The target was the vacuolar H+-transporting two-sector ATPase F subunit from Pseudomonadota.

Target sequence: MQAVAFIGDELSATGFRLAGAAVFIVPPSEAGEALETARAESELVLIAAAHARTVSADLLDEALRSVRPLTVVVEDVLSRQPPPDLELEMRRALGVEIA

Starting nanobody, numbered sequentially along the chain: EVQLVESGGGLVQPGGSLRLSCAASGRTSMIGTMAWFRQAPGQEREFVAGIFVHDGTTLYADSVRGRFTNSRDNSKNTLYLQMNSLRAEDTAVYYCAAAPYGNILGYNDAENYHYWGQGTLVTVSS

Predicted structure:
């Protein structure tokens, strides 16, 4: 029995792995099987939004309504608020932030 | 479904070397960790070496560190264990194992592994 599982891509998983979570690094097409496995073996399941989008509606709905285990959809950290990037900070300091 | 098949076991003299292989097939995208365990007669199955598939991090039991090298061929989904400086206490059935996740806190716990090979016998004897 794991305390926390995380399901997502490699970049999103890095912090969760370092924090001691059981990380399922899978392509989105495998998210449903990963979610079933994580729910059977974990007390808290975190699933990246991109992966949750590919899970069948029935499976995801069952997971989100369950209180044991608890399942939470999390935003991709890099897409919402990535860590400060040294390159980005250097670009801002030099005034060269062109989109 | 993941299937694991070990090979490379045999009889070897003390100080000798063997290379074990474990071929993974089936839904190999669902493999997060691969590992070697071993079991001698009358003993519990013990962790030998492991590798996190996605970053290549290798982990070793203290009893084999410096003598065994764990590596993985990404293109073939094959795990290797190069065993050097073999000793009588290395005699065991060696099992390949895989889990669908990586876990820094539980990599050496056999209960965390979902898929197991049938094992290959290594005998170190004069």
């Amino acid at each position: 029995m794991q305390a926390v599982a995380f399901i997502g891509d490699e970049l999103s998983a890095t912090g969760f792995r370092l924090a001691g979570a059981a990380v399922f690094i899978v392509p989105p097409s495998e998210a449903g099987e990963a979610l079933e496995t994580a729910r059977a073996e974990s007390e808290l399941v975190l699933i990246a939004a991109a992966h949750a989008r590919t899970v069948s509606a029935d499976l995801l709905d069952e997971a989100l309504r369950s209180v044991r285990p608890l399942t939470v959809v999390v935003e991709d950290v890099l897409s919402r608020q990535p860590p400060p990037d040294l390159e980005l900070e250097m670009r801002r300091a030099l005034g060269v932030e062109i989109a | 479904e993941v299937q694991l098949v070990e090979s490379g076991g045999g009889l070897v003299q003390p100080g000798g070397s063997l290379r074990l292989s474990c071929a993974a097939s089936g839904r190999t995208s669902m493999i997060g960790t691969m590992a070697w365990f071993r079991q001698a007669p009358g003993q519990e199955r013990e962790f030998v070496a492991g590798i996190f598939v996605h970053d290549g991090t290798t982990l070793y039991a203290d009893s084999v560190r410096g003598r065994f090298t764990n590596s993985r061929d990404n293109s073939k989904n094959t795990l290797y264990l190069q065993m050097n400086s073999l000793r009588a206490e290395d005699t065991a059935v060696y099992y390949c194992a895989a889990a669908p996740y990586g876990n820094i806190l539980g990599y050496n716990d056999a209960e965390n592994y979902h898929y197991w090979g049938q094992g290959t016998l290594v005998t170190v004897s004069s």

All structures and changes in binding were predicted computationally, not measured in the lab.

In round 1, the binder bearing D55E and P100K was predicted to outperform the starting design. In CDR3, Pro100 had only rested against target Phe24. Lys100 kept that contact, hydrogen-bonded to target Thr37 and formed a salt bridge with target Glu33. In CDR2, Glu55 simply preserved a salt bridge to target Arg17, so the lysine seemed the likelier contributor, though it was not tested alone. Both replacements entered the parent sequence.

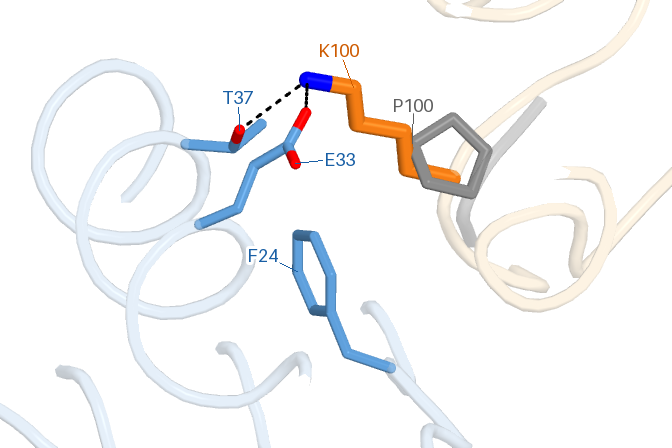
P100K, with the old side chain in gray, the new one in orange, and target Phe24, Glu33 and Thr37 in blue. Here and below, any dashes link polar atoms that lie close in one sampled model; a bond that most other predictions lack is treated as absent in the text.

The short version for I104Y, in round 2, was a prediction of worse binding. Binder Ile104 had only grazed target Arg17, whereas the tyrosine lay against it. That added contact did not explain the decline, and the isoleucine stayed.

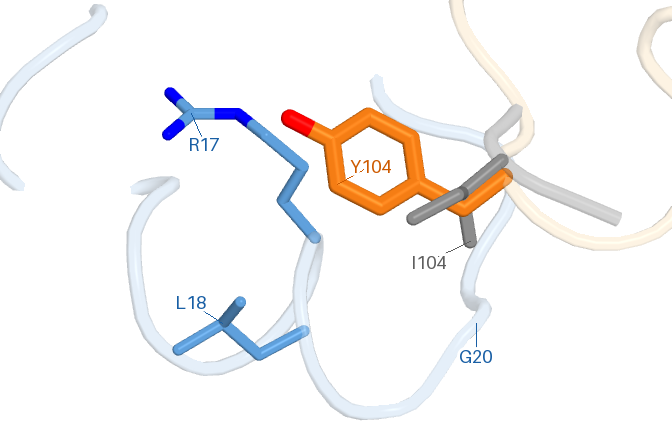
I104Y beside target Arg17, Leu18 and Gly20.

With M30F, E55D and I104G in round 3, the complex was expected to be less stable. In CDR1, the flexible Met30 had fitted against target Val26, Glu30 and Glu33, but the rigid ring kept only Glu30. Binder Ser29 also lost its hydrogen bond to that glutamate, and Lys100 left target Phe24. A poorer CDR1 fit was plausible, although the other replacements could have contributed.

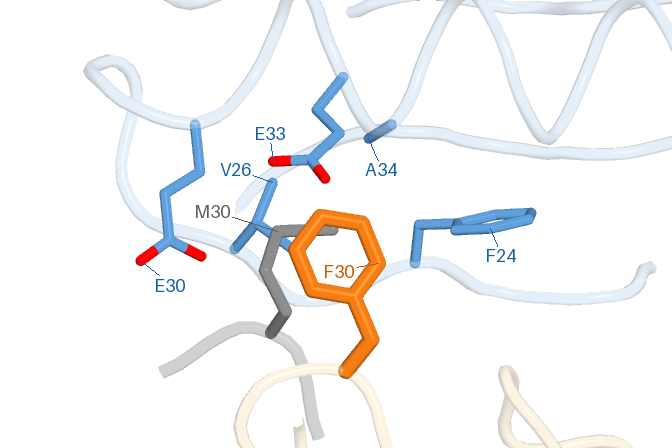
M30F among target Val26, Glu30, Glu33 and Ala34.

In round 4, the binder carrying R27L, Y101L and Y115F fell far short of the parent sequence in the prediction and could not be placed reliably on the target. Binder Arg27 had paired with target Glu30 and Glu33, while Tyr101 had covered the target strand from Ala22 to Phe24. Losing either the charge or the ring could have been costly.

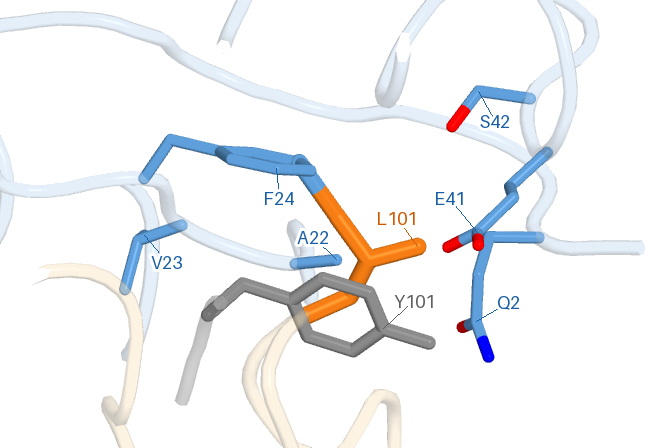
Y101L near target Gln2, Ala22, Val23 and Phe24.

For Y101Q and N103R in round 5, the computed verdict was much worse binding, with no dependable model of the complex. Besides removing the same ring, this pair replaced binder Asn103, which had hydrogen-bonded to target Gln2 and touched Ala22, with a long cationic side chain.

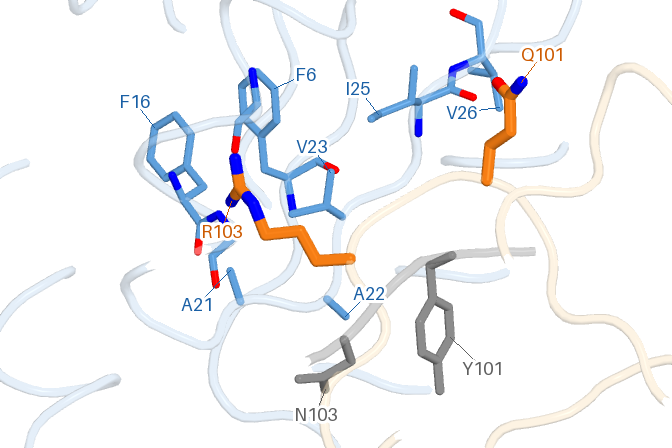
Y101Q and N103R laid onto the earlier design's pose, near target Arg17, Ala22 and Val23.

Given Y101R alone in round 6, the complex was predicted to be far less stable, and its geometry became uncertain. This isolated binder Tyr101 and suggested that a flexible, charged side chain could not stand in for its ring against target Ala22, Val23 and Phe24.

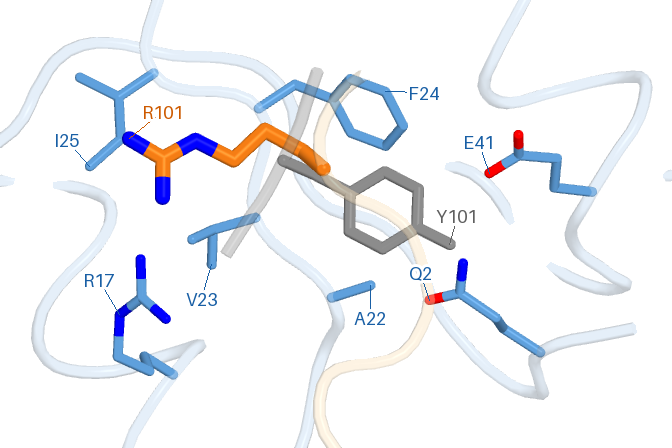
Y101R with target Ala22, Val23, Phe24 and Glu41.

In round 7, the binder bearing T57E outperformed the parent sequence by a wide predicted margin. Thr57 in CDR2 had made no consistent contact, but the longer, negatively charged glutamate reached target Arg17. The resulting salt bridge probably accounted for the gain, and T57E was carried forward.

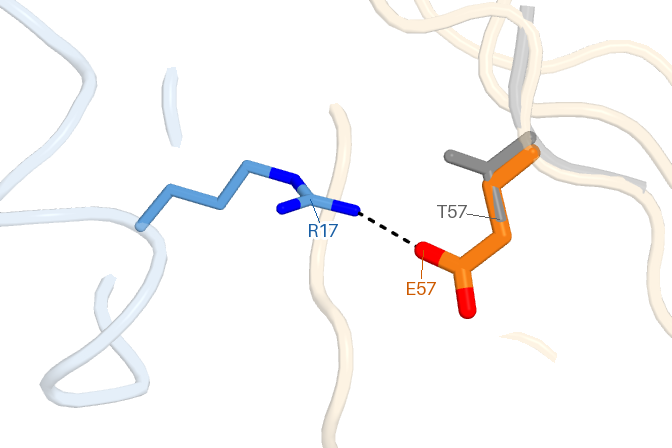
T57E and target Arg17.

Round 8 brought Y101Q and N103R to the updated parent sequence, and much weaker binding was predicted. No convincing arrangement emerged. Binder Glu57 apparently could not make up for changing the residues that met target Gln2 and the strand from Ala22 to Phe24.

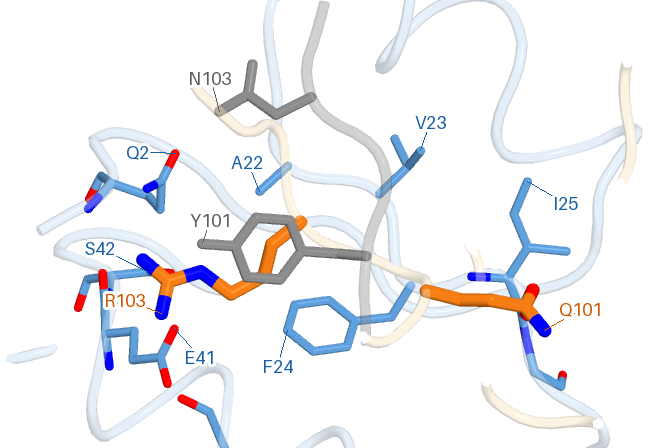
Y101Q and N103R superimposed on the earlier design's pose, with target Gln2, Ala22 and Phe24.

Once the binder acquired N103I and Y115G in round 9, the modelled complex was far less stable and poorly defined. Isoleucine could not supply the side-chain hydrogen bond to target Gln2. Binder Tyr115 had only brushed target Glu33, but a glycine there may have loosened CDR3.

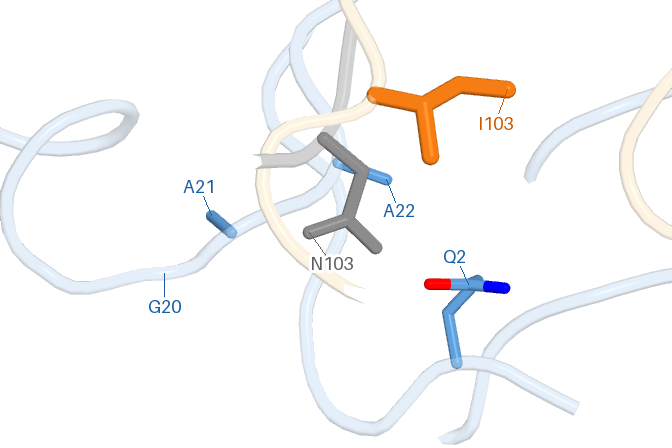
N103I laid onto the earlier design's pose, beside target Gln2, Ala21 and Ala22.

In round 10, the binder with R27Y and N103H was predicted to underperform the parent sequence badly, and its placement was unresolved. Tyrosine removed the positive charge facing target Glu30 and Glu33, and histidine altered the partner of target Gln2. Their effects could not be separated.

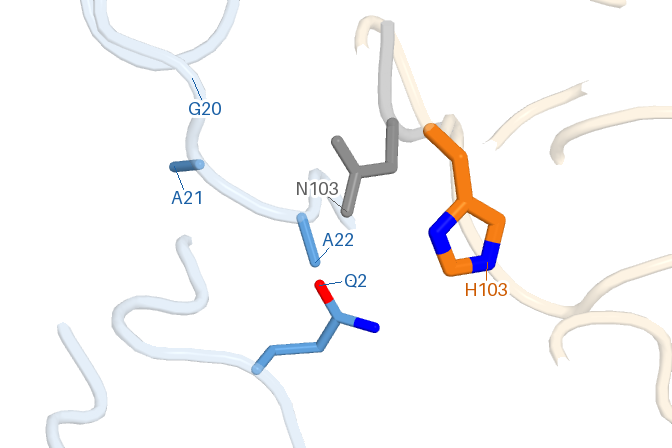
N103H near target Gln2, Gly20, Ala21 and Ala22.

The short version for S29T and H54L, in round 11, was far worse predicted binding, without a trustworthy structure. Binder Ser29 had sat against target Pro27 and hydrogen-bonded to Glu30, and an extra methyl might have crowded it. Binder His54 had hydrogen-bonded to the backbone of target Ile25, which a leucine side chain could not do.

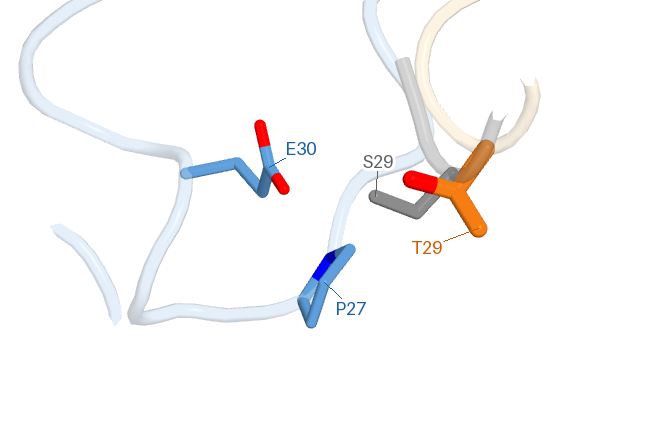
S29T beside target Pro27 and Glu30.

With R27Y, F52Y and I104V in round 12, the complex was expected to be much less stable, and no clear binding mode was found. The binder again gave up its charge at position 27. It also shortened Ile104, which by then rested on target Arg17 and Leu18, and added a hydroxyl to Phe52 at the edge of the interface. Any of these could have mattered.

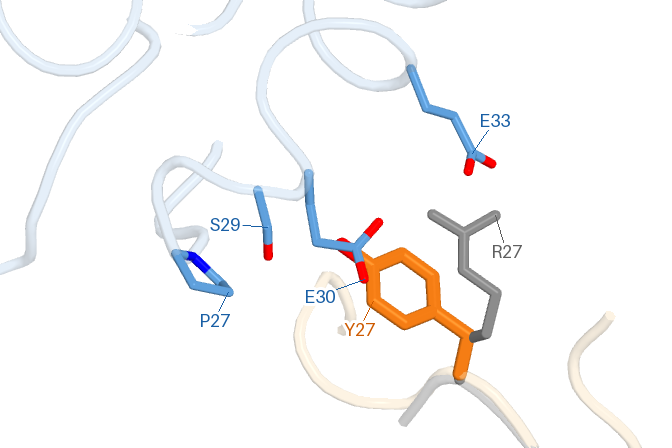
R27Y overlaid on the earlier design's pose, with target Pro27, Glu30 and Glu33.

In round 13, the binder bearing M30K, Y101T and H114K was computed to do far worse than the parent sequence, with no settled orientation. Losing binder Tyr101 may have been enough. However, the lysines also replaced the nonpolar Met30 and the ring of His114, which had touched target Thr37 and hydrogen-bonded to Glu41.

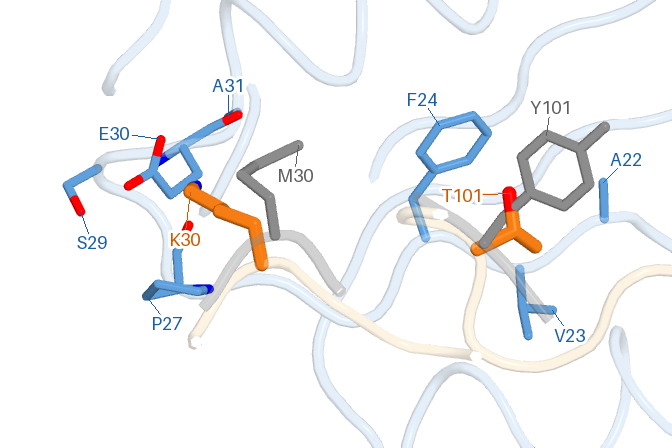
Y101T and M30K laid onto the earlier design's pose, near target Ala22, Phe24, Pro27 and Glu30.

For R27K, G102E and N103Y in round 14, the computed verdict was better binding. Binder Lys27 retained the positive charge and the salt bridge to target Glu33. Glu102 kept the glycine's main-chain hydrogen bond to target Val23 and added a salt bridge to Arg17, while binder Glu55 and Glu57 lost theirs. Tyr103 traded the hydrogen bond to target Gln2 for broader packing across Gln2, Ala21 and Ala22, and binder Tyr101 gained a hydrogen bond to target Glu41. No replacement could be credited alone, and all three joined the parent sequence.

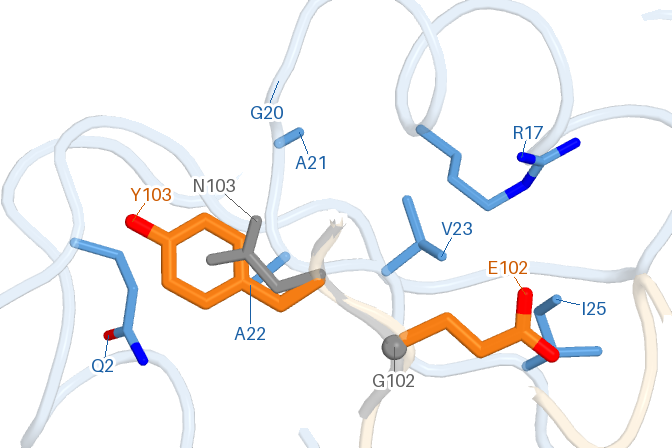
N103Y and G102E with target Gln2, Arg17, Ala21, Ala22 and Val23.

Given Y101W in round 15, the predicted complex was far less stable and could not be modelled with confidence. Aromatic character alone was apparently insufficient. The larger indole may not have fitted against the strand, and it lacked the hydroxyl of a tyrosine that had hydrogen-bonded to target Gln2 and Glu41.

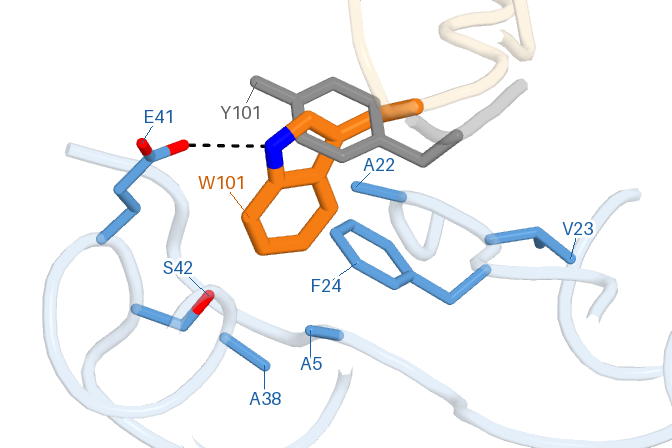
Y101W among target Ala22, Val23, Phe24 and Glu41.

In round 16, the binder carrying H54Y, E55D and K100R was predicted to trail the parent sequence by a long way. Binder His54 had lain against target Glu10 and Ile25, Glu55 against target Arg17, and Lys100 among target Phe24, Glu33 and Thr37. Without a reliable structure for the variant, the contacts could not identify the cause.

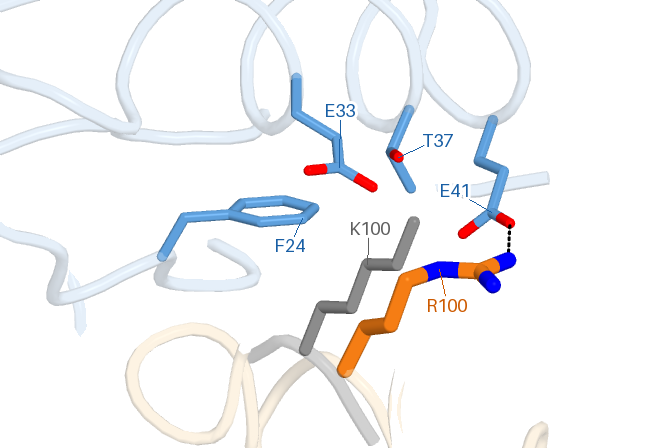
K100R near target Phe24, Glu33, Thr37 and Glu41.

The predicted outcome for E55D and E102S, in round 17, was weaker binding. Binder Ser102 kept the backbone bond to target Val23 and added a hydrogen bond to Ile25, but gave up Arg17. Binder Asp55 and Glu57 paired with that arginine instead, while Ser29, Met30 and Lys100 each lost some packing. The result suggested that the placement of the acid mattered, although E102S was not isolated.

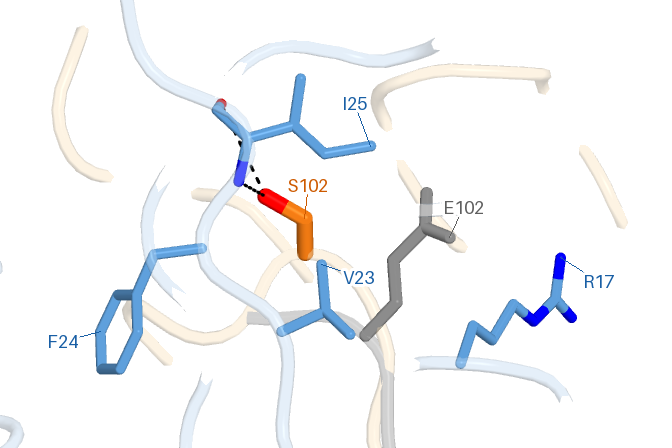
E102S beside target Arg17, Val23, Phe24 and Ile25.

With K100R and I104M in round 18, the complex was expected to be far less stable. Binder Arg100 still met target Phe24 and Thr37 but, despite its charge, lost the salt bridge to Glu33. Met104 no longer touched target Leu18, and binder Glu102 lost its packing against target Arg17. Both replacements looked conservative, so side-chain shape probably mattered at one or both positions.

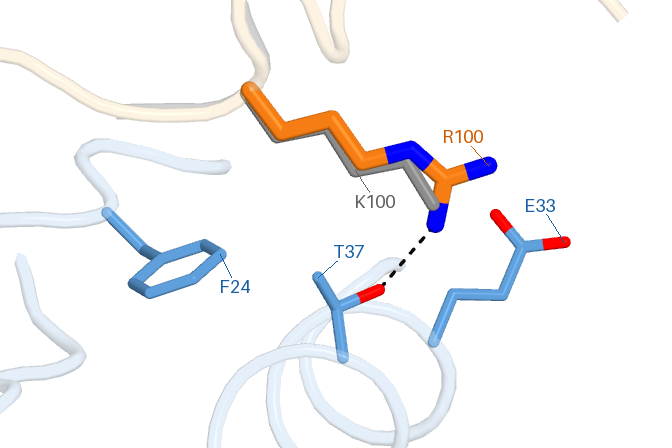
K100R with target Phe24, Glu33 and Thr37.

The best design overall came from round 14. It carried R27K, D55E, T57E, P100K, G102E and N103Y, had a confidently modelled interface, and was predicted to bind far better than the starting nanobody.

Final sequence: EVQLVESGGGLVQPGGSLRLSCAASGKTSMIGTMAWFRQAPGQEREFVAGIFVHEGETLYADSVRGRFTNSRDNSKNTLYLQMNSLRAEDTAVYYCAAAKYEYILGYNDAENYHYWGQGTLVTVSS

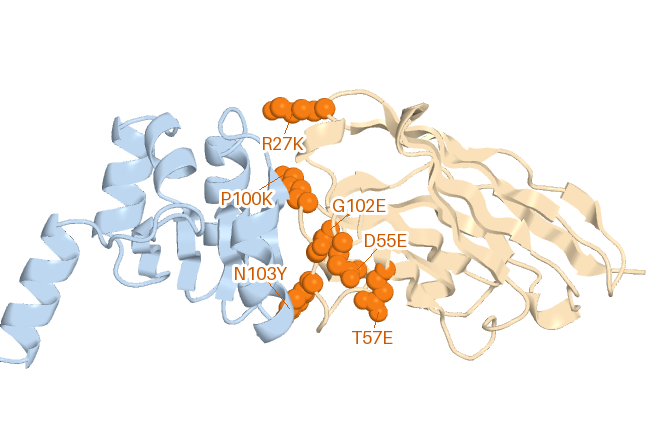
The whole final complex, with the target in pale blue, the binder in pale orange and the side chains that differ from the start as orange spheres.

Taken together, the predictions favored a binder whose CDR3 lay along the target strand from Ala22 to Phe24, with tyrosine at 101, a backbone hydrogen bond from 102 and, in the best combination, another tyrosine at 103. Around that core they favored complementary charges. Lysine at binder position 100 and lysine or arginine at 27 faced target Glu33, while glutamates at 55, 57 and 102 offered partners for target Arg17, with Glu102 holding the salt bridge in the end. Binder Ser29, Met30, His54, Ile104 and His114 supplied supporting contacts.

The clearest things to avoid were replacing binder Tyr101, even with tryptophan, and putting tyrosine in place of Ile104. The predictions also disfavored designs with an uncharged residue at 27, arginine at 100, aspartate restored at 55, or replacements of Met30 or His54, though each of those was seen only alongside other changes.